User: The target is PTS sugar transporter subunit IIB from Bacillota, and the binder is a nanobody. Each chain is numbered sequentially from its first residue.

Target sequence: MKPTILVCCASSVATSTIVAGKVREILDDQGFDVEVIQSSFAEMNSKIEMRHPCLIMVTGAVSTPEDIPALVATPFLTGIGKEAIIEKMCEIVGQAVAGK

Starting nanobody: QVQLQESGGGLVQAGGSLRLSCAASGYTFSKYTYGWYRQAPGKEREFVAAIGVFGGTRYADSVKGRFTISRDNAKNTVYLQMNSLKPEDTAVYYCAARRLYDDSYYYWGQGTQVTVSS

Structure prediction before any mutation:
Amino acid sequence: MKPTILVCCASSVATSTIVAGKVREILDDQGFDVEVIQSSFAEMNSKIEMRHPCLIMVTGAVSTPEDIPALVATPFLTGIGKEAIIEKMCEIVGQAVAGK
Amino acid sequence: QVQLQESGGGLVQAGGSLRLSCAASGYTFSKYTYGWYRQAPGKEREFVAAIGVFGGTRYADSVKGRFTISRDNAKNTVYLQMNSLKPEDTAVYYCAARRLYDDSYYYWGQGTQVTVSS
Repeated sequence: MKPTILVCCASSVATSTIVAGKVREILDDQGFDVEVIQSSFAEMNSKIEMRHPCLIMVTGAVSTPEDIPALVATPFLTGIGKEAIIEKMCEIVGQAVAGK
Repeated sequence: QVQLQESGGGLVQAGGSLRLSCAASGYTFSKYTYGWYRQAPGKEREFVAAIGVFGGTRYADSVKGRFTISRDNAKNTVYLQMNSLKPEDTAVYYCAARRLYDDSYYYWGQGTQVTVSS
């Protein structure tokens, strides 16, 4: 079963789509076969329960479950600090894939 | 500065196997994505396989199921196991490296010849 990454943005659908696109691009480039899904803050808990993501990428202030890694995805929009978030994202996903 | 040196090429009959090695020298081997590319006479260089910083792999459709890329960070070496070889796999095989954040491969080896006879 391939890992799922949940992208959750408080702002417009366009912002969520940009972040999800960058996440897919980077993970595909690094050879990870994953599913990337998008959510509003309102739908987030329902999607977590249904899809069991290995990683949640958020833009904005939102509470996420303690047992699922969460990263602030704002650097994908601003460009500031994106190297660190890319490295952490790939590490978390790599561990999830290897643990299966 | 990363330097790459390929080995393991040669002549093999169709259906046979070869294992290519790419020895990397320089600092931070573990921080690089590695790829194998190949170039047949009169053709453009084409992607074969890649292995990411954290072990994810990608393959060209033409080699999926036959070729396996791997890396050994302790030995600073990348491998390409090539099984069920076909005459169309005949090419010079190049090892390449880039950092996680780079869009293009920046470092290239000199290549190793693989010839598959029918």

Every structure and binding effect discussed here is computed, not measured. The first mutant carries V53P and T57S, both in CDR2, the second of the nanobody's three binding loops. Should I expect them to leave binding to the target intact, or change it?

Expert: Change it, for the better, by prediction. V53 starts with a backbone hydrogen bond to the target's Q30, and T57 with a backbone-to-backbone one to the target's G31. P53 and S57 keep only light contact there. Meanwhile the binder's R58 loses its packing on G31 but gains a salt bridge with the target's D29. That new charge pairing may outweigh the losses, though the two replacements can't be credited separately. Both are carried forward in the running best.

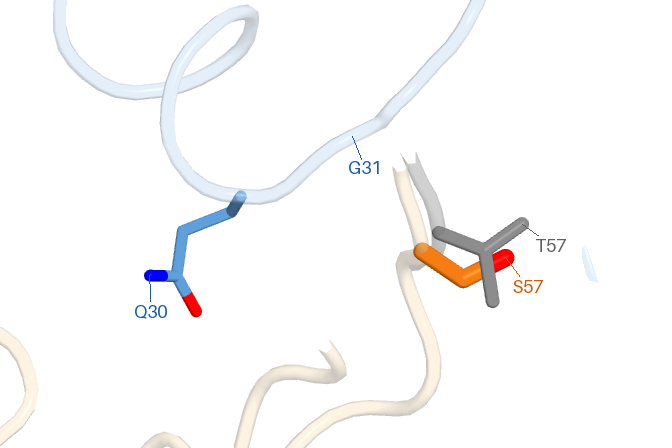
Close-up of T57S beside the target's Q30 and G31, with the old side chain in gray, the new one orange and the target's residues blue. These views use one predicted model apiece and draw its polar contacts as dashes; the text goes by what most predictions agree on, which may be fewer bonds.

User: Next, G56I, also in CDR2. Does it make the binder–target association less stable?

Expert: Yes, the association is predicted to become far less stable. G56 lies lightly against the target's Q30, G31 and F32. With I56, the model no longer settles on a way for the binder to dock. Glycine has no side chain, so the likely problem is bulk where there is little room. The running best stays as it was.

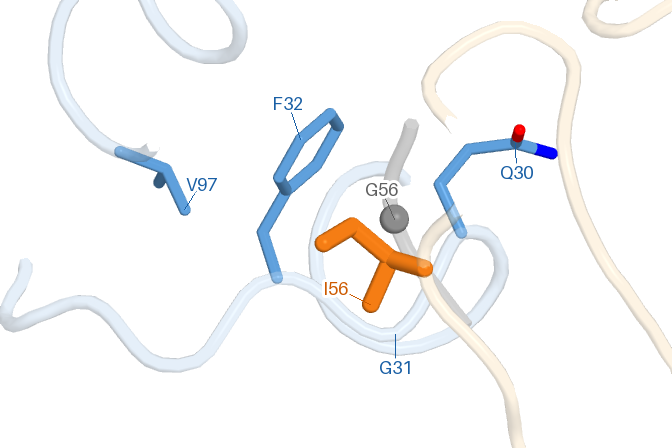
Close-up of G56I with the target's Q30, G31, F32 and V97.

User: Now CDR3, the third loop. Assume Y101G were introduced. Is binding to the target predicted to drop?

Expert: No, it's predicted to stay about level. Y101 packs against the target's E83, while G101 only grazes the target's I86. An aromatic ring resting on a charged residue probably contributes little here, so losing it costs little. With no clear gain, Y101 stays in the running best.

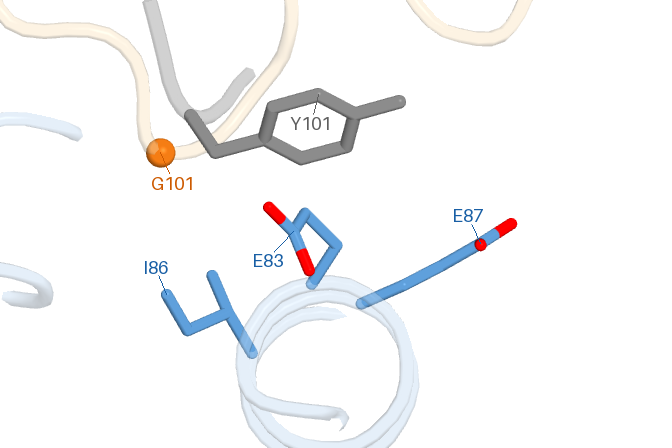
Close-up of Y101G with the target's E83, I86 and E87.

User: Back in CDR2, take F54W with G55K. Should I expect this pair to leave binding intact, or change it?

Expert: Change it, much for the worse, according to the model. F54 packs on the target's E87, C90 and E91, and W54 still packs on all three. G55 brushes the target's F32, whereas K55 finds no lasting partner. The contacts don't account for so large a drop. A long charged chain in place of glycine may be part of it, but the larger ring isn't cleared either. Neither replacement is kept.

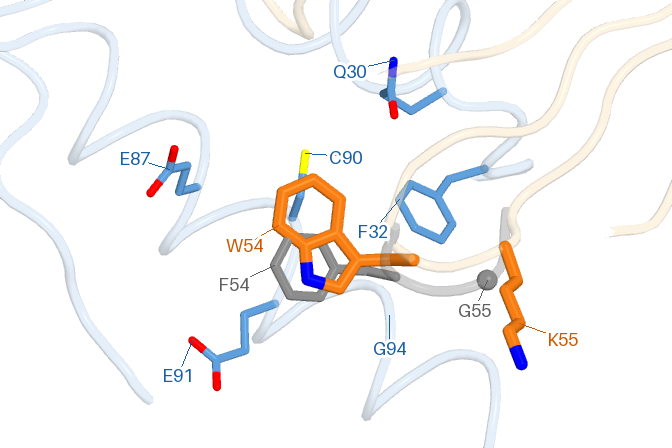
Close-up of F54W and G55K with the target's Q30, F32, E87, C90, E91 and G94.

User: A broader mutant has G56N, S57Q and R58G in CDR2, plus L100F in CDR3. Does it make the association less stable?

Expert: Yes, far less stable in the prediction, with no dependable binding arrangement left. In the running best, R58 makes a salt bridge with the target's D29 and also hydrogen-bonds to its backbone. L100 packs on the target's Q30, I86, E87 and C90, while G56 and S57 touch the Q30–G31 stretch lightly. Losing R58's positive charge probably hurts, but four replacements arrive together, so L100F can't be judged alone. The running best is unchanged.

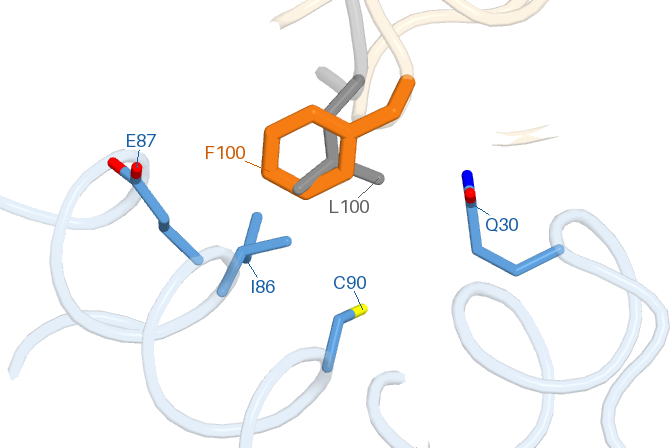
Close-up of L100F with the target's Q30, I86, E87 and C90.

User: What if arginine goes in twice, as F54R and Y101R? Is binding predicted to drop?

Expert: Yes, it's predicted to drop sharply. F54's packing on the target's E87, C90 and E91 and Y101's packing on its E83 both disappear from any reliable model. Acidic neighbors might seem to invite arginine, but charge is probably a poor substitute for F54's aromatic packing. The pair doesn't show which arginine does more harm, and neither is carried forward.

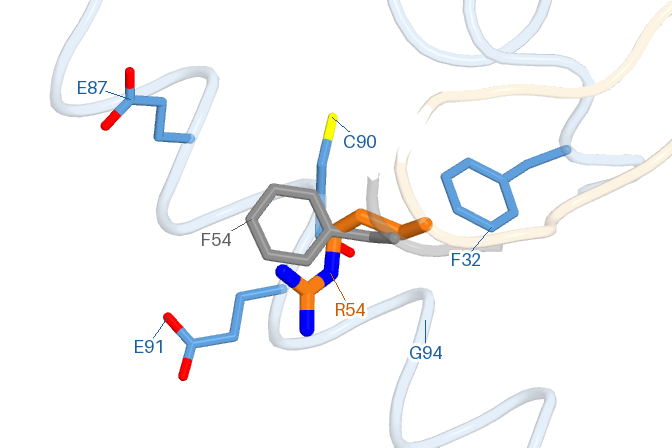
Close-up of F54R with the target's F32, E87, C90, E91 and G94.

User: Consider G52R, alone, in CDR2. Should I expect it to leave binding intact, or change it?

Expert: Change it, much for the worse, in the computed ranking. G52 makes only slight contact with the target's Q30, yet R52 leaves the model without a trustworthy docked position. This is a single replacement, so the effect belongs to position 52. A long side chain probably doesn't fit where glycine had none. G52 remains.

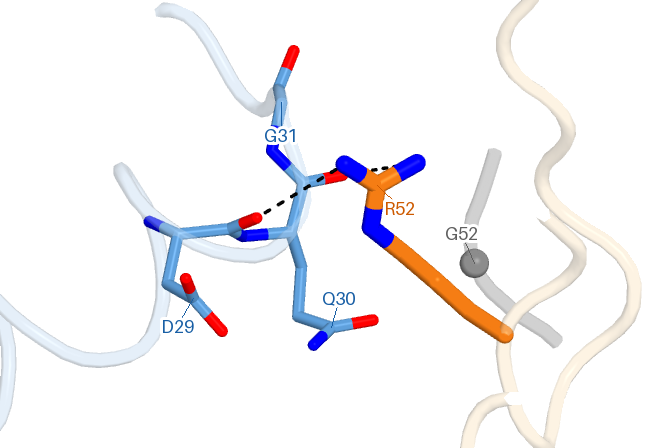
Close-up of G52R with the target's D29, Q30 and G31.

User: Now four replacements in CDR3: R98K, D103S, S104E and Y106S. Do they make the association less stable?

Expert: No, the association is predicted to become more stable. K98 keeps R98's salt bridge with the target's D29, as its matching positive charge allows. Positions 103, 104 and 106 have no lasting target contact before or after. Elsewhere, the binder's R58 regains packing on the target's G31, and Y101 adds packing on its I86. Those extra contacts may explain the gain, but no single replacement can claim it. All four join the running best.

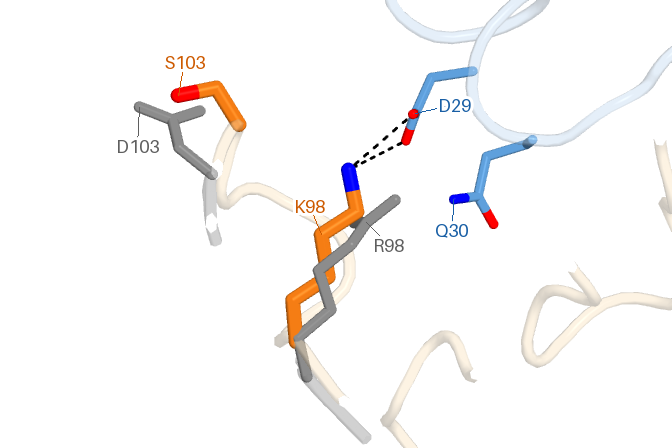
Close-up of R98K and D103S with the target's D29 and Q30.

User: On that new background, try K31R in CDR1, the first loop, with G56L in CDR2. Is binding predicted to drop?

Expert: Yes, a large drop is predicted. K31 forms a salt bridge with the target's E87, and G56 skims its Q30, G31 and F32; the mutant has no reliable pose in which to find either. K31R preserves the positive charge, so bulk at 56 is the likelier cause, in line with G56I alone. That remains an inference, and both replacements are dropped.

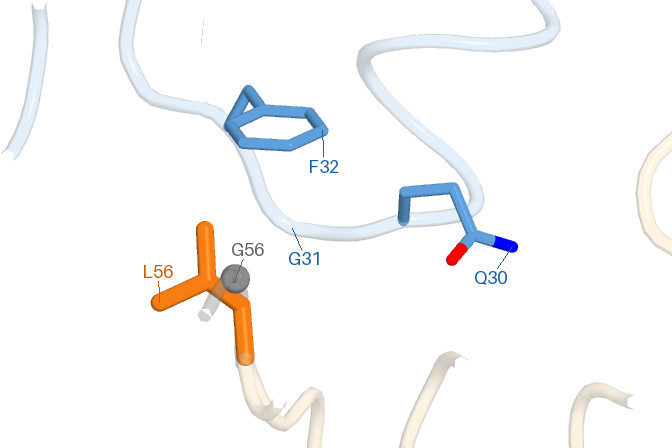
Close-up of G56L with the target's Q30, G31 and F32.

User: And P53Y with G56E? Should I expect binding to stay intact, or change?

Expert: Change, much for the worse, as modelled. P53 touches the target's Q30 lightly, and G56 is close to Q30, G31 and F32. Once Y53 and E56 are in place, the docking can't be modelled with any certainty. Both side chains are larger than the ones they replace, so crowding is plausible, but the pair doesn't separate their effects. P53 and G56 stay.

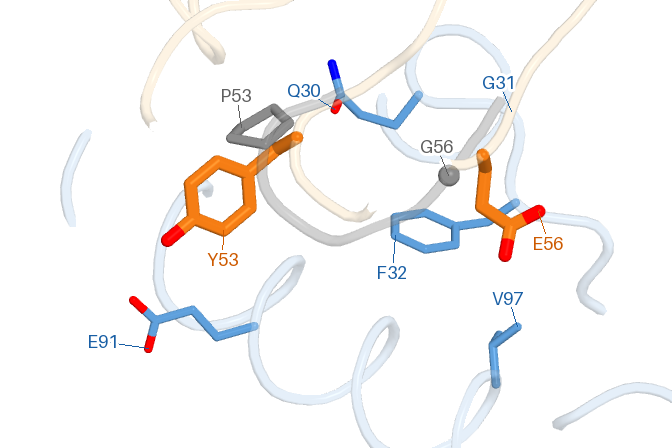
Close-up of G56E and P53Y with the target's Q30, G31, F32, E91 and V97.

User: Next door, S57T comes with R58W. Does this mutant make the association less stable?

Expert: Yes, much less stable by prediction. R58 packs on the target's D29 and G31, bonds to D29's backbone and forms a salt bridge with D29. W58 has no positive charge to offer that acid, which probably matters most. S57T is a smaller change, but it isn't tested separately here. The model can't place the altered loop reliably, and the running best stands.

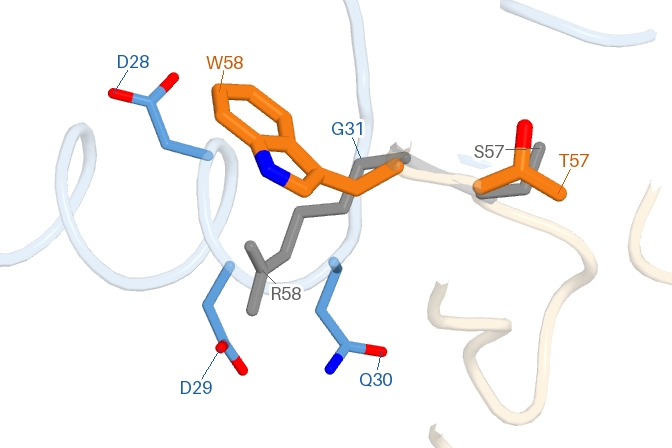
Close-up of R58W and S57T, laid onto the earlier design's pose, with the target's D28, D29, Q30 and G31.

User: Y101G again, now on the improved background. Is binding predicted to drop?

Expert: No, this time it's predicted to rise. Y101 now packs on the target's E83 and I86, and G101 merely grazes I86. The contacts show a loss, so they don't explain the gain. Relief from a bulky ring is one possibility. The same replacement came out about level earlier, so its value seems to depend on the surrounding sequence. G101 enters the running best.

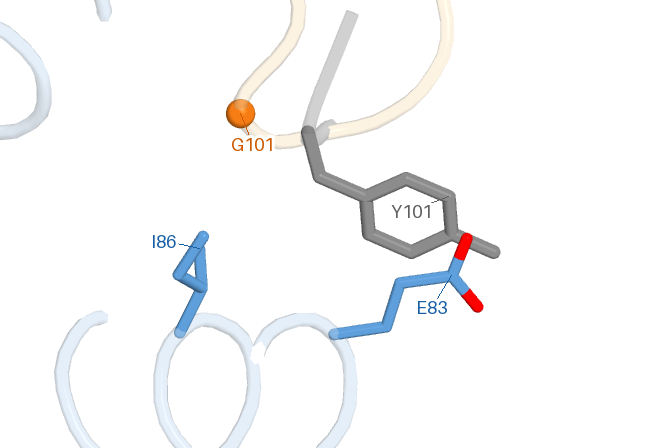
Close-up of Y101G with the target's E83 and I86.

User: Then F54L on its own. Should I expect it to leave binding intact, or change it?

Expert: Change it, much for the worse, in the prediction. F54 packs on the target's E87, C90 and E91, all on one helix. Leucine is also hydrophobic, but it is smaller and not aromatic, and the model loses its grip on how the binder docks. Greasiness alone apparently isn't enough here. F54 is retained.

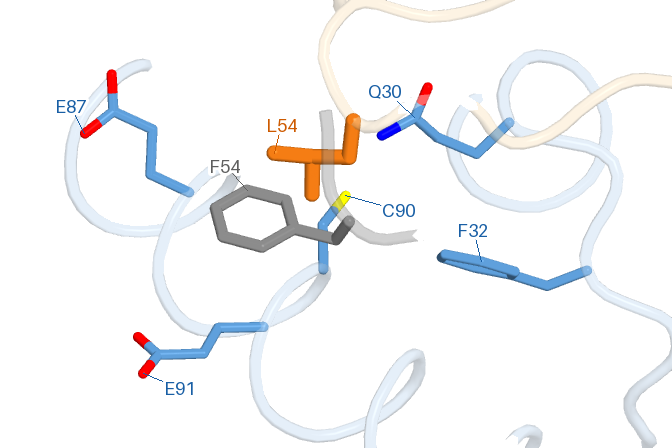
Close-up of F54L with the target's Q30, F32, E87, C90 and E91.

User: A four-part mutant: T33D in CDR1, P53A and S57T in CDR2, K98R in CDR3. Does it make the association less stable?

Expert: Yes, far less stable, the model predicts. Some contacts survive: D33 still hydrogen-bonds to the target's Q30, and R98 still pairs with its D29. A53 even gains a backbone hydrogen bond to Q30. But T57 loses the backbone-to-backbone bond S57 makes with Q30, and R58 loses its packing on D29 and its salt bridge there. F54 shifts too, giving up E87 while gaining packing on F32 and a backbone bond to Q30. Losing R58's charge pairing is a likely cost, but the four can't be untangled. None is kept.

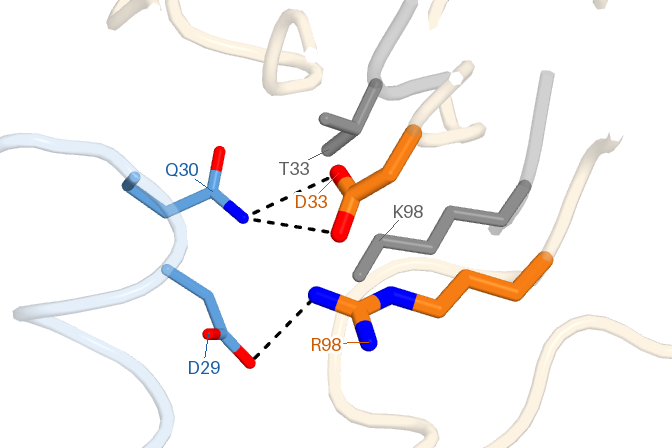
Close-up of T33D and K98R with the target's D29 and Q30.

User: What about F54R with R58S? Is binding predicted to drop?

Expert: Yes, steeply, by prediction. The pair gives up F54's packing on the target's E87, C90 and E91 as well as R58's salt bridge and other contacts at D29 and G31. Serine is short and uncharged, so it can't replace that ion pair. No convincing pose remains, and the two effects can't be split. The running best is untouched.

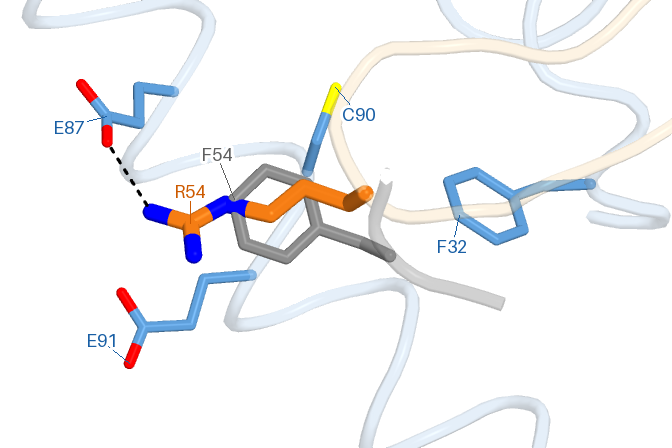
Close-up of F54R with the target's F32, E87, C90 and E91.

User: Now G52V, G56K and R58P in CDR2, with G101L in CDR3. Should I expect binding to stay intact, or change?

Expert: Change, much for the worse, on the computed evidence. The two CDR2 glycines touch the target's Q30 lightly, with G56 also near F32, and R58 anchors to D29. G101 grazes I86. The mutant adds bulk at three glycines and removes R58's charge, so several causes are plausible and G101L can't be singled out. The model offers no firm docking, and nothing is carried forward.

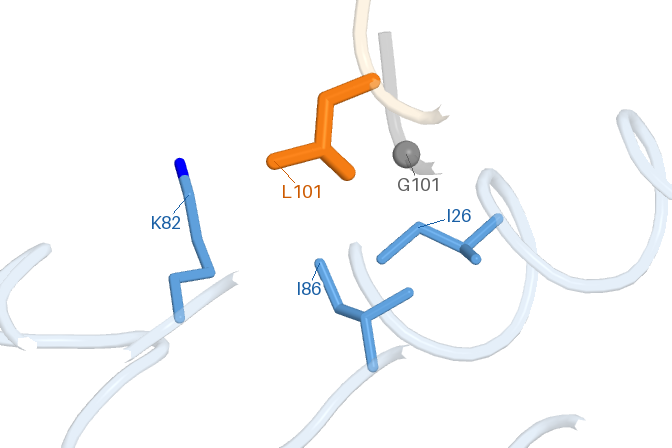
Close-up of G101L with the target's I26, K82 and I86.

User: Milder swaps, then: P53V, S57T, K98R and E104D. Do they make the association less stable?

Expert: Yes, the predicted loss of stability is large. S57 has a backbone-to-backbone hydrogen bond with the target's Q30, K98 a salt bridge with its D29, and P53 a light touch on Q30. E104 has no lasting contact. K98R and E104D preserve charge, so they seem less suspect, but that is only an inference. With no dependable pose, the contacts can't say which replacement matters. All four are rejected.

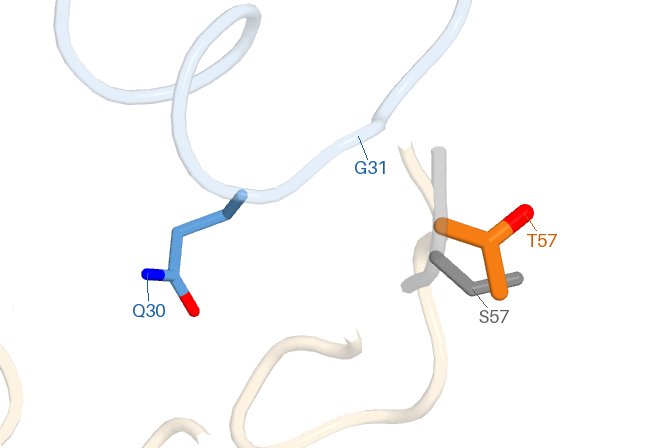
Close-up of S57T with the target's Q30 and G31.

User: Try T33Q with F54Y. Is binding predicted to drop?

Expert: Yes, it's predicted to drop plainly, though not as severely as with F54L. Q33 keeps the hydrogen bond to the target's Q30 and adds one to D29's backbone. Y54 keeps F54's packing and adds a hydrogen bond to E87. On contacts alone this looks like an improvement, so they don't explain the result. Burying extra polar groups may cost more than the new bonds repay. T33 and F54 stay.

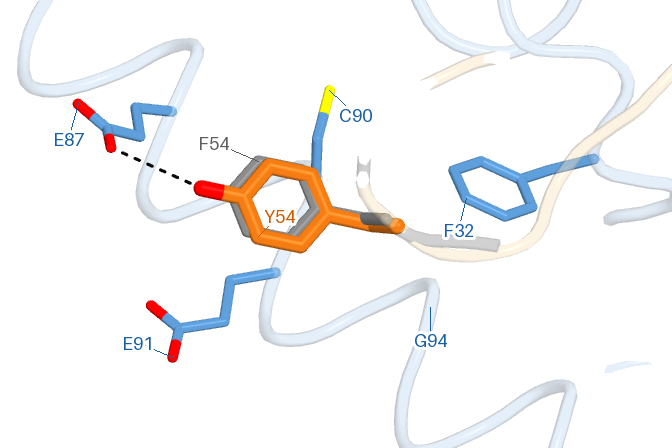
Close-up of F54Y with the target's F32, E87, C90, E91 and G94.

User: And G56A, the smallest side chain that could be added there? Should I expect it to leave binding intact, or change it?

Expert: Change it, much for the worse, by prediction. A56 packs on the target's G31 and F32, more contact than G56 makes with Q30 and F32. But the neighboring S57 loses its backbone-to-backbone hydrogen bond with Q30. Even one methyl group may disturb how this part of the loop sits. G56 is kept.

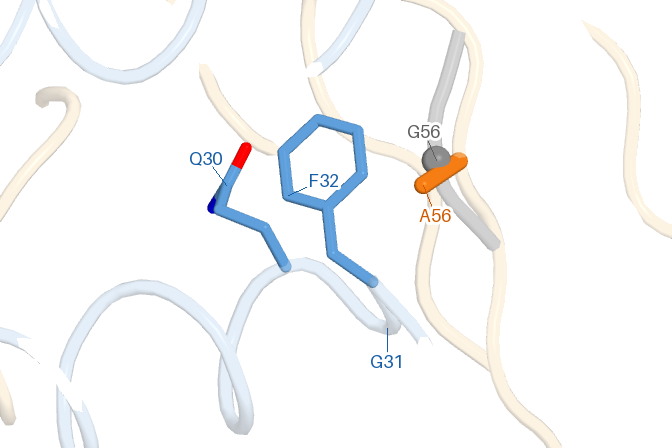
Close-up of G56A with the target's Q30, G31 and F32.

User: Which design does that leave, and what does this target want from a binder?

Expert: The overall best carries V53P, T57S, R98K, Y101G, D103S, S104E and Y106S, and is predicted to bind far better than the start.

Final nanobody: QVQLQESGGGLVQAGGSLRLSCAASGYTFSKYTYGWYRQAPGKEREFVAAIGPFGGSRYADSVKGRFTISRDNAKNTVYLQMNSLKPEDTAVYYCAAKRLGDSEYSYWGQGTQVTVSS

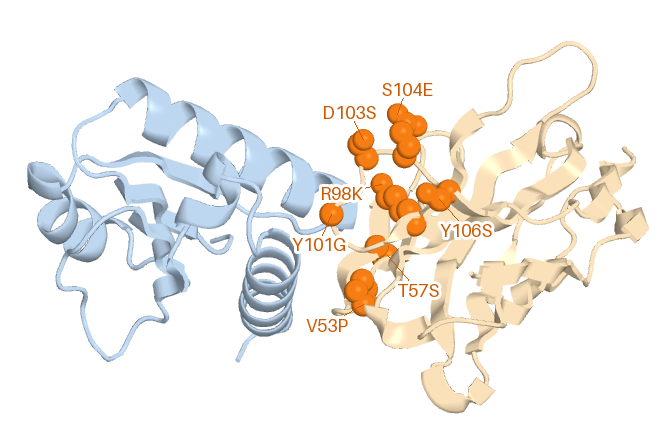
The whole final complex, with the target pale blue, the nanobody pale orange and the side chains that differ from the start shown as orange spheres.

The predictions favor a few firm anchors:

For the target's D29, keep positive charge at binder positions 58 and 98. Every mutant that loses R58 fares far worse, though always alongside other replacements. At 98, lysine and arginine both make the salt bridge.

For the helix surface around E87, C90 and E91, keep F54. Leucine alone is far worse; arginine, tryptophan and tyrosine also fail, but only in combinations.

For Q30, T33 supplies a hydrogen bond and S57 a backbone one. Threonine at 57 appears only in losing combinations after S57 arrives, so caution there is reasonable but unproven. L100 packs on Q30, I86, E87 and C90; phenylalanine there is tested only in company.

In the final model, R99 also pairs with the target's E83.

Leave G52 and G56 bare: arginine at 52, and isoleucine or even alanine at 56, are each far worse alone. Position 101 tolerates glycine and, on the improved background, favors it. Above all, don't judge a replacement by its contact list alone, since F54Y with T33Q gains contacts and still loses ground.